Designing a minibinder against an NmrA-like domain

The chemical problem at this site is how to cover a broad, largely nonpolar surface while accommodating the lysines, backbone groups and small polar side chains scattered across it. The target is an NmrA-like domain-containing protein from Bacteroidota, possibly a single domain of it. The binder has 66 residues and three helices. Every structure and binding effect here is a computed estimate, and none has been measured.

Target sequence: MLSSVGAGSAIENGPIKGLYHIEKLYSELEHTSVVFLRAGYFYINFFSDIPLIKNAGILGANYPGNTEVPLVHPKDIAKAAAAELLENSEGHTIKYIVSDLRPASDFAQVFGNAIEKPRLPWVEFKDDEALNGMLQAGLPQEMAELYTEMGRGLRTGIVQKDFIEHGALVKGTTRLEDFSEEFAEVFNS

Starting binder: PSFFDIFFFFYRYQKREVERYLREYLEEKGADPDDEDIKRGIERFLRFSFFSFFFGFSAFALLFLR

Predicted structure:
């Protein structure tokens, strides 16, 4: 099952709380082996930040630049999934797939370098600023609230807590710099 | 282009990329992605991963082994 870093609880994890409840439901199935792959933040989601960079010259969220965020590339997800499909695991298993663990200030630095904007800053929004920005971008109220909650959970570390407690192992190999080439291609297209 | 059009574009893009790489890695491991048991496993993974693909935070396999 597709799950997330932070799915070990339903506290301050925004949309990830749905995955916590789904994990609990599937963990009760008898005669069925279940592997939960808990992943980081999708690199591809950074494409949704391109308008902010083009229109305002910044990158940001409601967490400071020193916030460590677990990240994942689709190919590292696929590699982990292929391995699990070929294994006959029994019972309930949790595995983490993270391609990189980086502070948010590195998003601005790495993407900024890749798009030839080396001064691209990371700006910490207040929670209400992040919420209002998402509403202005057209997100429904409920979704904007969930993503604001997730950003608060990243700022406090509660989202990352389960990953860190399980050893913070970065088993994926696609680093932020590797993805930044894809990011620059989309940015300039 | 509505917000939902853009959102469904990212969902479909992420799901397609994961599926493409998944088939490639299975073949690399000497497995046939079109074998009925493997094919069913791929379909279950993608189907039960809808929530994560849709909300764009974290992707994972829920493998129902027989």

At the start, the binder's first helix runs from target L139 and M143, past I44, to the helical face between P74 and L86. Its second helix and the following loop lie against target L2, L19, I22 and Y41. Each step applies several swaps to the working design, the best so far, and is compared with it.

Step 1 tests I6->M + Y25->D + F48->Q. Predicted verdict: a gain. Binder Y25 lay across target K75, A78 and K79. The shorter D25 meets K79 and A82, putting an acid near a lysine, although no salt bridge is modelled. Binder position 48 gives up packing against target Y26, and position 6 has no steady contact before or after. Charge complementarity may help, but the swaps cannot be separated. All three enter the working design.

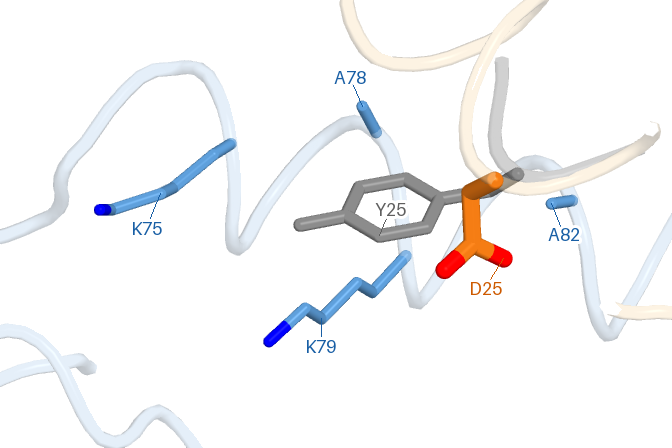
Binder Y25->D beside target K75, A78, K79 and A82, with the old side chain in gray, the new one in orange and target residues in blue. Here and below, any dashes link polar atoms that lie close in one sampled model; only those that persist from model to model count as bonds in the text.

Step 2. Should the binder carry F10->N + Q14->F + E17->Q, its predicted affinity rises. On the first helix, F14 trades the glutamine's hydrogen bond to target N45 for a wider nonpolar patch, adding P74 and I77 to F42 and I44. Binder N10 hydrogen-bonds to target S48, which the phenylalanine could only rest against. Binder Q17 bonds to target E182, a partner a glutamate would tend to repel. Each plausibly matches its surroundings better, and all are carried forward.

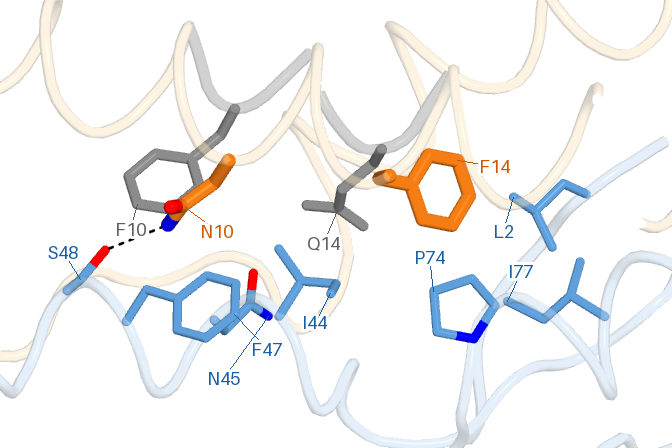
Binder Q14->F and F10->N near target I44, N45, S48, P74 and I77.

Step 3. Flag on F3->L + K29->R + S52->A: probably no change in modelled affinity. The pose shifts, and binder L3 keeps target L139 while exchanging M143 for S48 and A137. Binder R29 adds target A82 and A83 to L86. In the second helix, A52 loses the serine's hydrogen bond to the backbone of target L2 but still touches that residue. These may be even trades, and the working design stays.

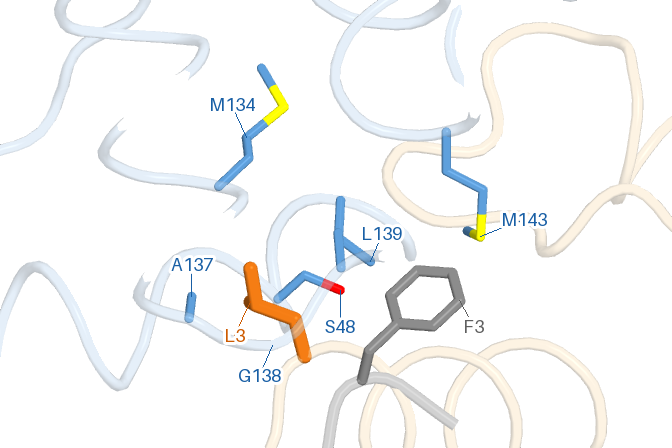
Binder F3->L among target S48, A137, L139 and M143.

Step 4. The F3->L + F4->R + K29->R variant's affinity is estimated to be close to that of the working design. Binder L3 again holds target L139, now with A137 and G138, and R29 repeats its wider reach. Position 4 has no steady partner as either residue, which may explain why a charge is tolerated there. Nothing is kept.

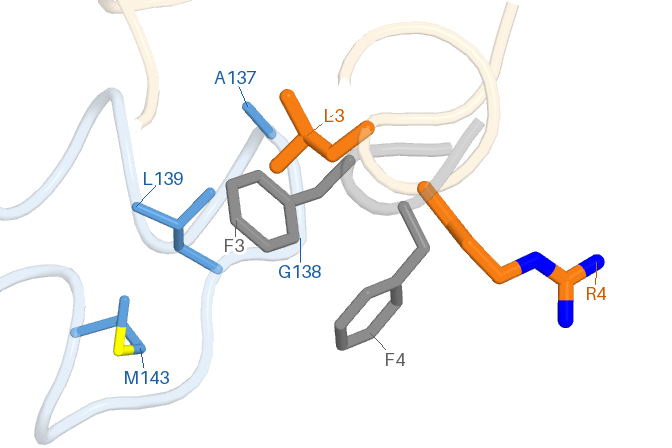
Binder F3->L and F4->R beside target A137, G138, L139 and M143.

Step 5. With F3->K + Y21->I + I42->L, predicted binding goes down sharply. Binder K3 leaves target L139 and M143 and only grazes A137. Binder I21 adds target A78 and K79 to K75, while position 42 remains at the edge of target L85. Since leucine was tolerated at position 3, a charge facing that greasy patch is a reasonable suspect, though the lost ring at 21 could also matter. The set is dropped.

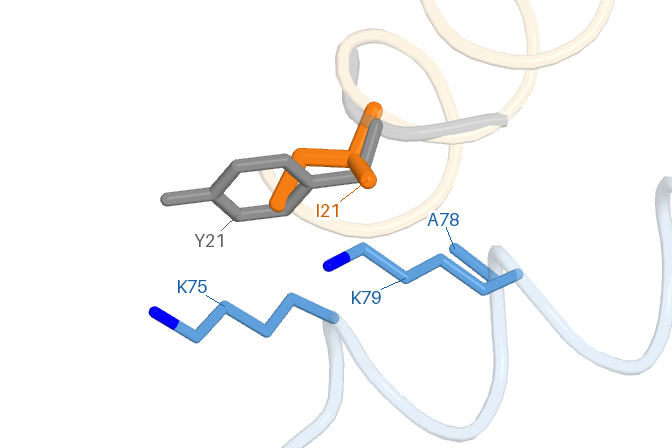
Binder Y21->I against target K75, A78 and K79.

Step 6. The binder bearing Q48->V + F53->L + F60->L is expected to engage the target less tightly than the working design. Binder V48 loses the glutamine's contact with target M1. Binder L53 keeps target F42, and position 60 has no steady partner either way. Binder F14 and F45 both come off target I77, so the cost may be partly indirect. The swaps are discarded.

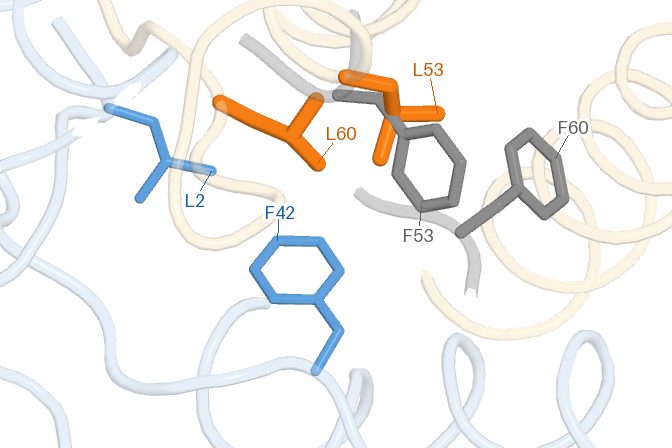
Binder F60->L and F53->L near target L2 and F42, with the old binder laid onto the new pose.

Step 7 tests M6->R + N10->D + Q48->G. Predicted verdict: a loss. Binder R6 leaves target S48, and D10 loses both the hydrogen bond to S48 and the contact with I44. Binder G48 lets go of target M1, and the pose moves. Two new charges may be unwelcome on this stretch of the first helix, and glycine may loosen the second. The working design is unchanged.

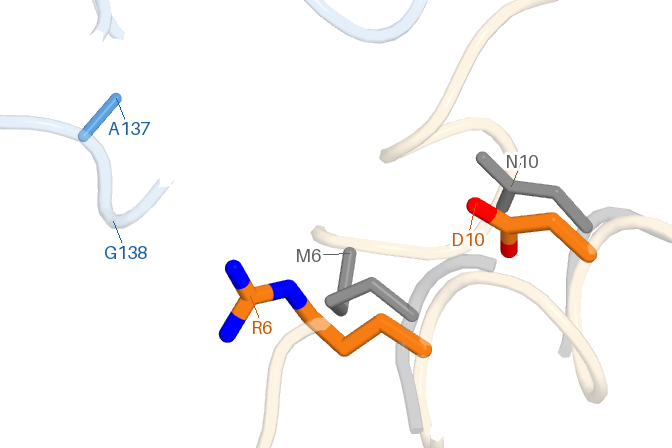
Binder N10->D and M6->R with target A137 and G138, the old binder overlaid on the new pose.

Step 8. Should the binder carry F14->V + L22->H + I42->S, its computed affinity falls steeply. Binder V14 only brushes target P74, where the ring covered F42, I44, P74 and I77. Binder H22 retains target A82 and L85 but loses A78 and A81, while position 42 stays marginal. The pose shifts, probably because two nonpolar anchors weaken together. None is retained.

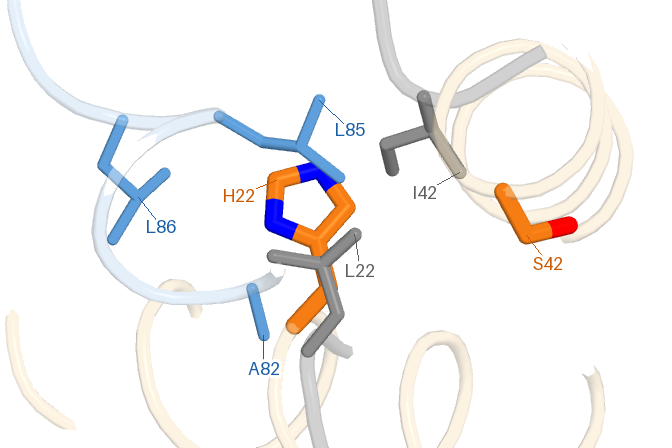
Binder L22->H and I42->S beside target A82, L85 and L86, the old binder overlaid on the new pose.

Step 9. Flag on Y13->R + L26->V + F57->H: predicted affinity looks about the same. Binder R13 keeps target I44 and F47 and turns a hydrogen bond with E182 into a salt bridge. Binder V26 keeps target A82 but loses L86. In the loop, H57 leaves a pocket formed by target V5, I16, G40, Y41, M150 and L154 and rests on Y147. The salt bridge may compensate, but the contacts do not really explain why so much lost packing costs so little. The working design stays.

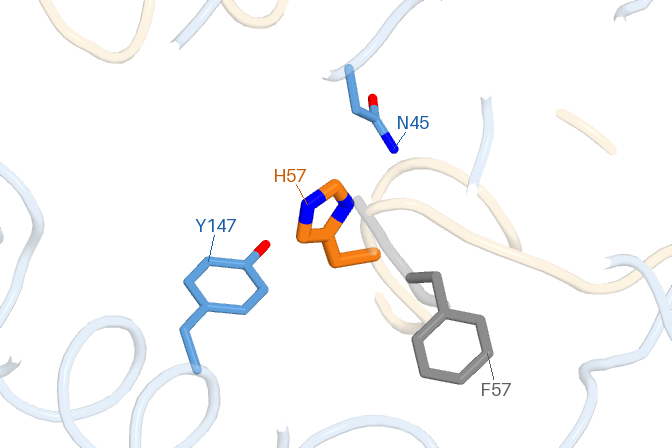
Binder F57->H near target N45 and Y147, the old binder overlaid on the new pose.

Step 10. The N10->H + L26->I + R66->W variant's affinity is estimated to be lower than that of the working design. Binder H10 still bonds to target S48 but loses I44. Binder I26 preserves the contacts with target A82 and L86, and the terminal W66 finds no steady partner where arginine skimmed Q136. These small changes give no clear reason for the decline. The set is dropped.

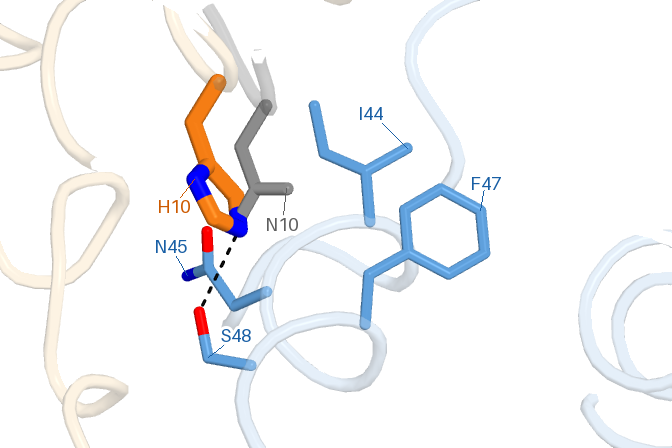
Binder N10->H among target I44, N45, F47 and S48.

Step 11. With I38->E + G56->I + F64->M, modelled binding drops a long way. Binder G56 sat in the loop, just touching target P15, I16 and L19. The isoleucine presses on target L19 and F42, and the pose shifts. Binder E38 puts a charge near target L85 and L86, and M64 loses a faint contact with G133. A branched residue may distort the loop despite its new contacts, and the acid may suit its leucine neighbours poorly. Nothing carries forward.

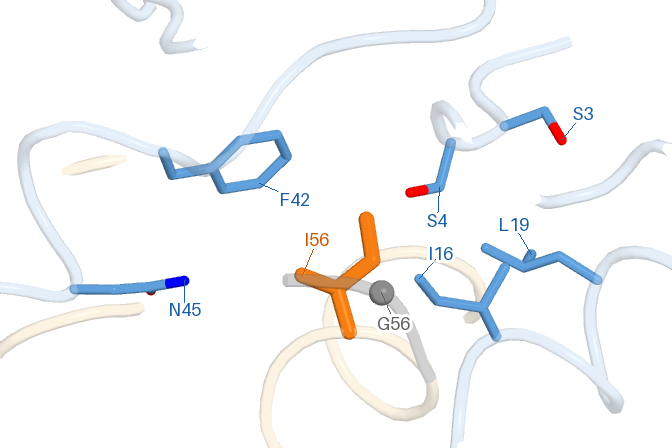
Binder G56->I among target S4, I16, L19, F42 and N45.

Step 12. The binder bearing F3->Y + F9->L + Y13->R + Y21->W is predicted to engage the target more tightly than the working design. Binder Y3 adds target P140 to L139 and M143, and W21 extends from target K75 onto H73 and P74. Broad rings suit proline surfaces and the aliphatic part of lysine. As the pose shifts, binder L9 and R13 lose their steady contacts, N10 loses its bond to target S48, and Q48 gains one to target Y26. The aromatic packing may outweigh the losses, though no swap is isolated. This becomes the working design.

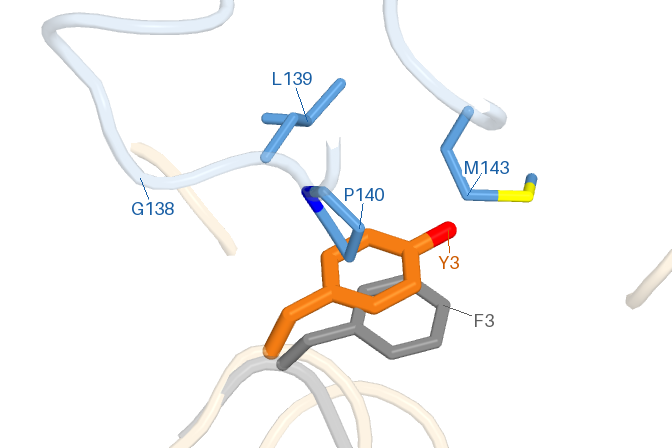
Binder F3->Y beside target G138, L139, P140 and M143, the old binder overlaid on the new pose.

Step 13 tests K29->R + G41->L + F55->G. Predicted verdict: a loss. At the end of the second helix, binder G55 keeps the backbone hydrogen bond to target I16 but has no side chain to cover G18, L19 and I22. Binder L41 gains target L85, and R29 again adds A82 and A83. Since R29 appeared in two neutral sets, the missing ring is a likelier cause, although the new bulk at 41 may contribute. The set is discarded.

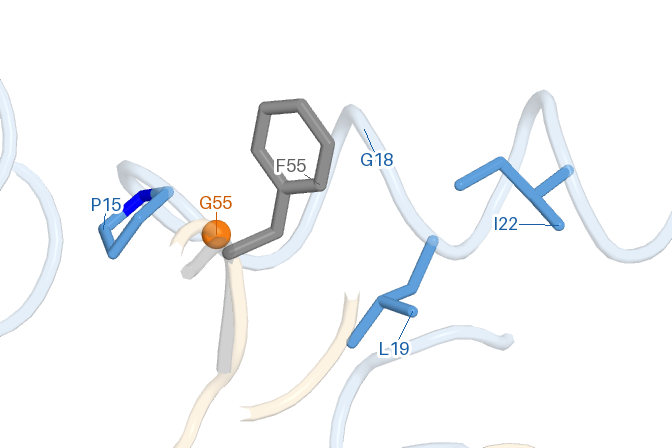
Binder F55->G facing target P15, G18, L19 and I22.

Step 14. Should the binder carry L22->A + F55->Q + G56->Y, its expected affinity falls far. Binder A22 reaches only target A78, losing A81, A82 and L85. Binder Q55 trades the target L19 and I22 patch and the I16 backbone bond for P15. Binder Y56 packs against target I16, G40, Y41 and F42 and makes hydrogen bonds as well. Those additions apparently cannot offset two weakened anchors, or they may themselves strain the loop. None is kept.

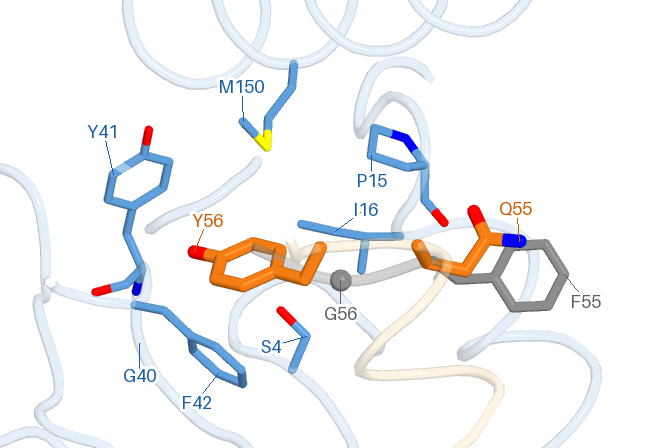
Binder G56->Y and F55->Q among target P15, I16, G40, Y41 and F42.

Step 15. Flag on F57->K + F60->Y + L62->E: a predicted loss of affinity. Binder K57 abandons the nonpolar pocket and its backbone bond to target N45, settling on Y147. In the third helix, Y60 moves from target Y147 to L139, and E62 stays peripheral. Histidine also left the pocket in step 9 without a net loss, so vacancy alone is an incomplete explanation. The new charges or the lost bond from binder F55 to target I16 may matter. The working design stands.

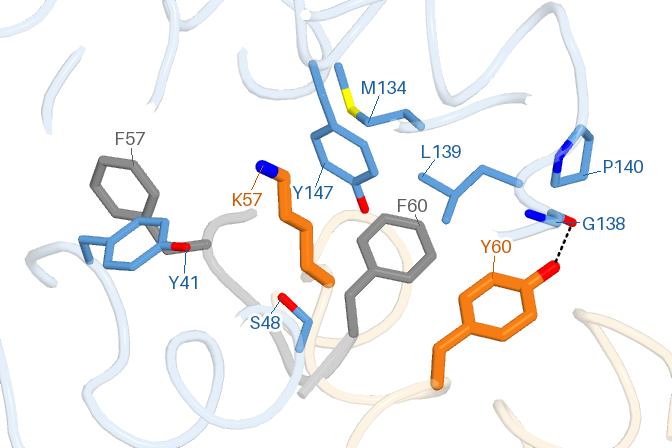
Binder F57->K and F60->Y near target Y41, L139 and Y147, the old binder overlaid on the new pose.

Step 16. The Y3->F + F54->R + F57->S + A61->E variant's affinity is estimated to be much lower than that of the working design. Binder F3 holds only target P140, and S57 leaves the pocket and hardly reaches Y147. Binder R54 and E61 put charges at lightly touching positions without finding firm partners. The pose shifts, and binder Q48 loses its bond to target Y26. The damage is probably shared, and the set is dropped.

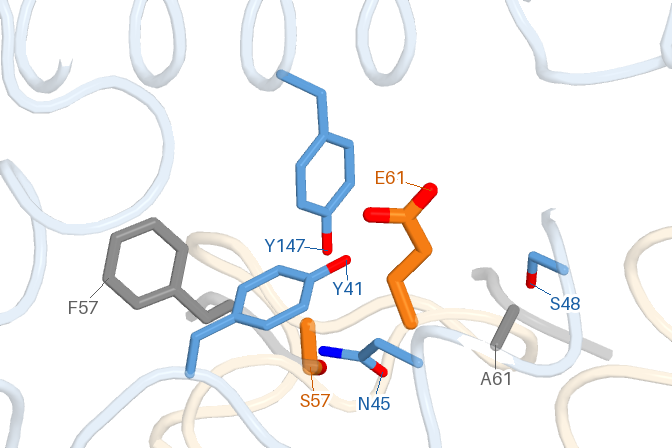
Binder F57->S and A61->E near target Y41, N45, S48 and Y147, the old binder overlaid on the new pose.

Step 17. With Q48->G + S49->K + F51->Y + L62->I, computed binding goes down. Binder G48 cannot bond to target Y26, K49 loses L2, and Y51 keeps I22 while exchanging M1 for L19. In a shifted pose, binder I62 gains target A81 and a backbone bond to V35. That may not repay the loosening of the second helix. These swaps are not kept.

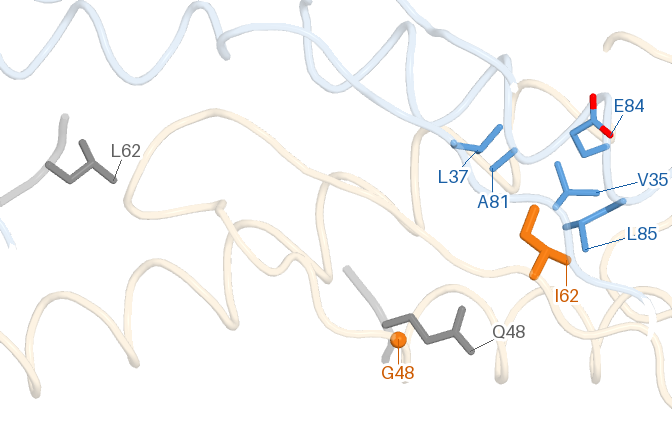
Binder L62->I and Q48->G with target V35, L37, A81 and L85, the old binder overlaid on the new pose.

The best design is the one from step 12, combining the swaps of steps 1, 2 and 12. It is predicted to bind far better than the start, with a confidently modelled interface.

Final binder: PSYFDMFFLNYRRFKRQVERWLREDLEEKGADPDDEDIKRGIERFLRQSFFSFFFGFSAFALLFLR

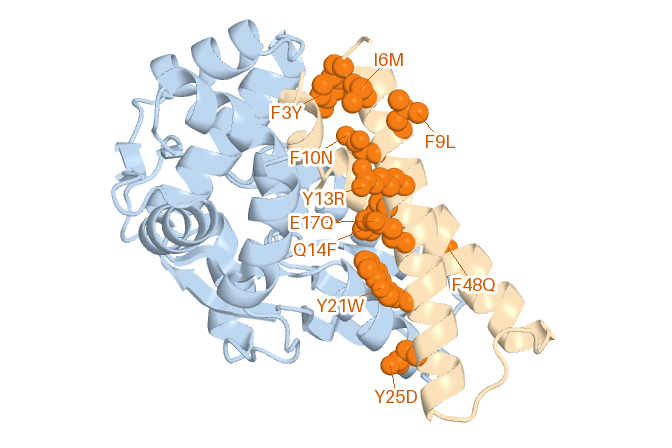
The final complex, with the target pale blue, the binder pale orange and side chains that differ from the start as orange spheres.

The predictions favor nonpolar anchors spaced along the binder's first helix, though every preference is inferred from grouped swaps. Position 3 suits an aromatic or leucine against target L139. F14 covers target F42 and P74, W21 lies over target H73 to K75, and L22 fills the face formed by target A78, A81, A82 and L85. Beside these, D25 sits near target K79.

Further along the binder, they favor Q48 within reach of target Y26, a small residue at 49 by target L2, and F55 over target L19 and I22. Glycine is preferred at 56, where both bulky replacements came with large predicted losses. F57 fills the pocket around target I16, Y41 and M150, although one histidine variant held level without it.

The predictions argue against shrinking the anchors at binder positions 14, 22 and 55 or making them polar, against lysine at 3 or 57, and against glycine or valine at 48. They also caution against chasing extra contacts, since several variants form new ones and are still expected to bind less well.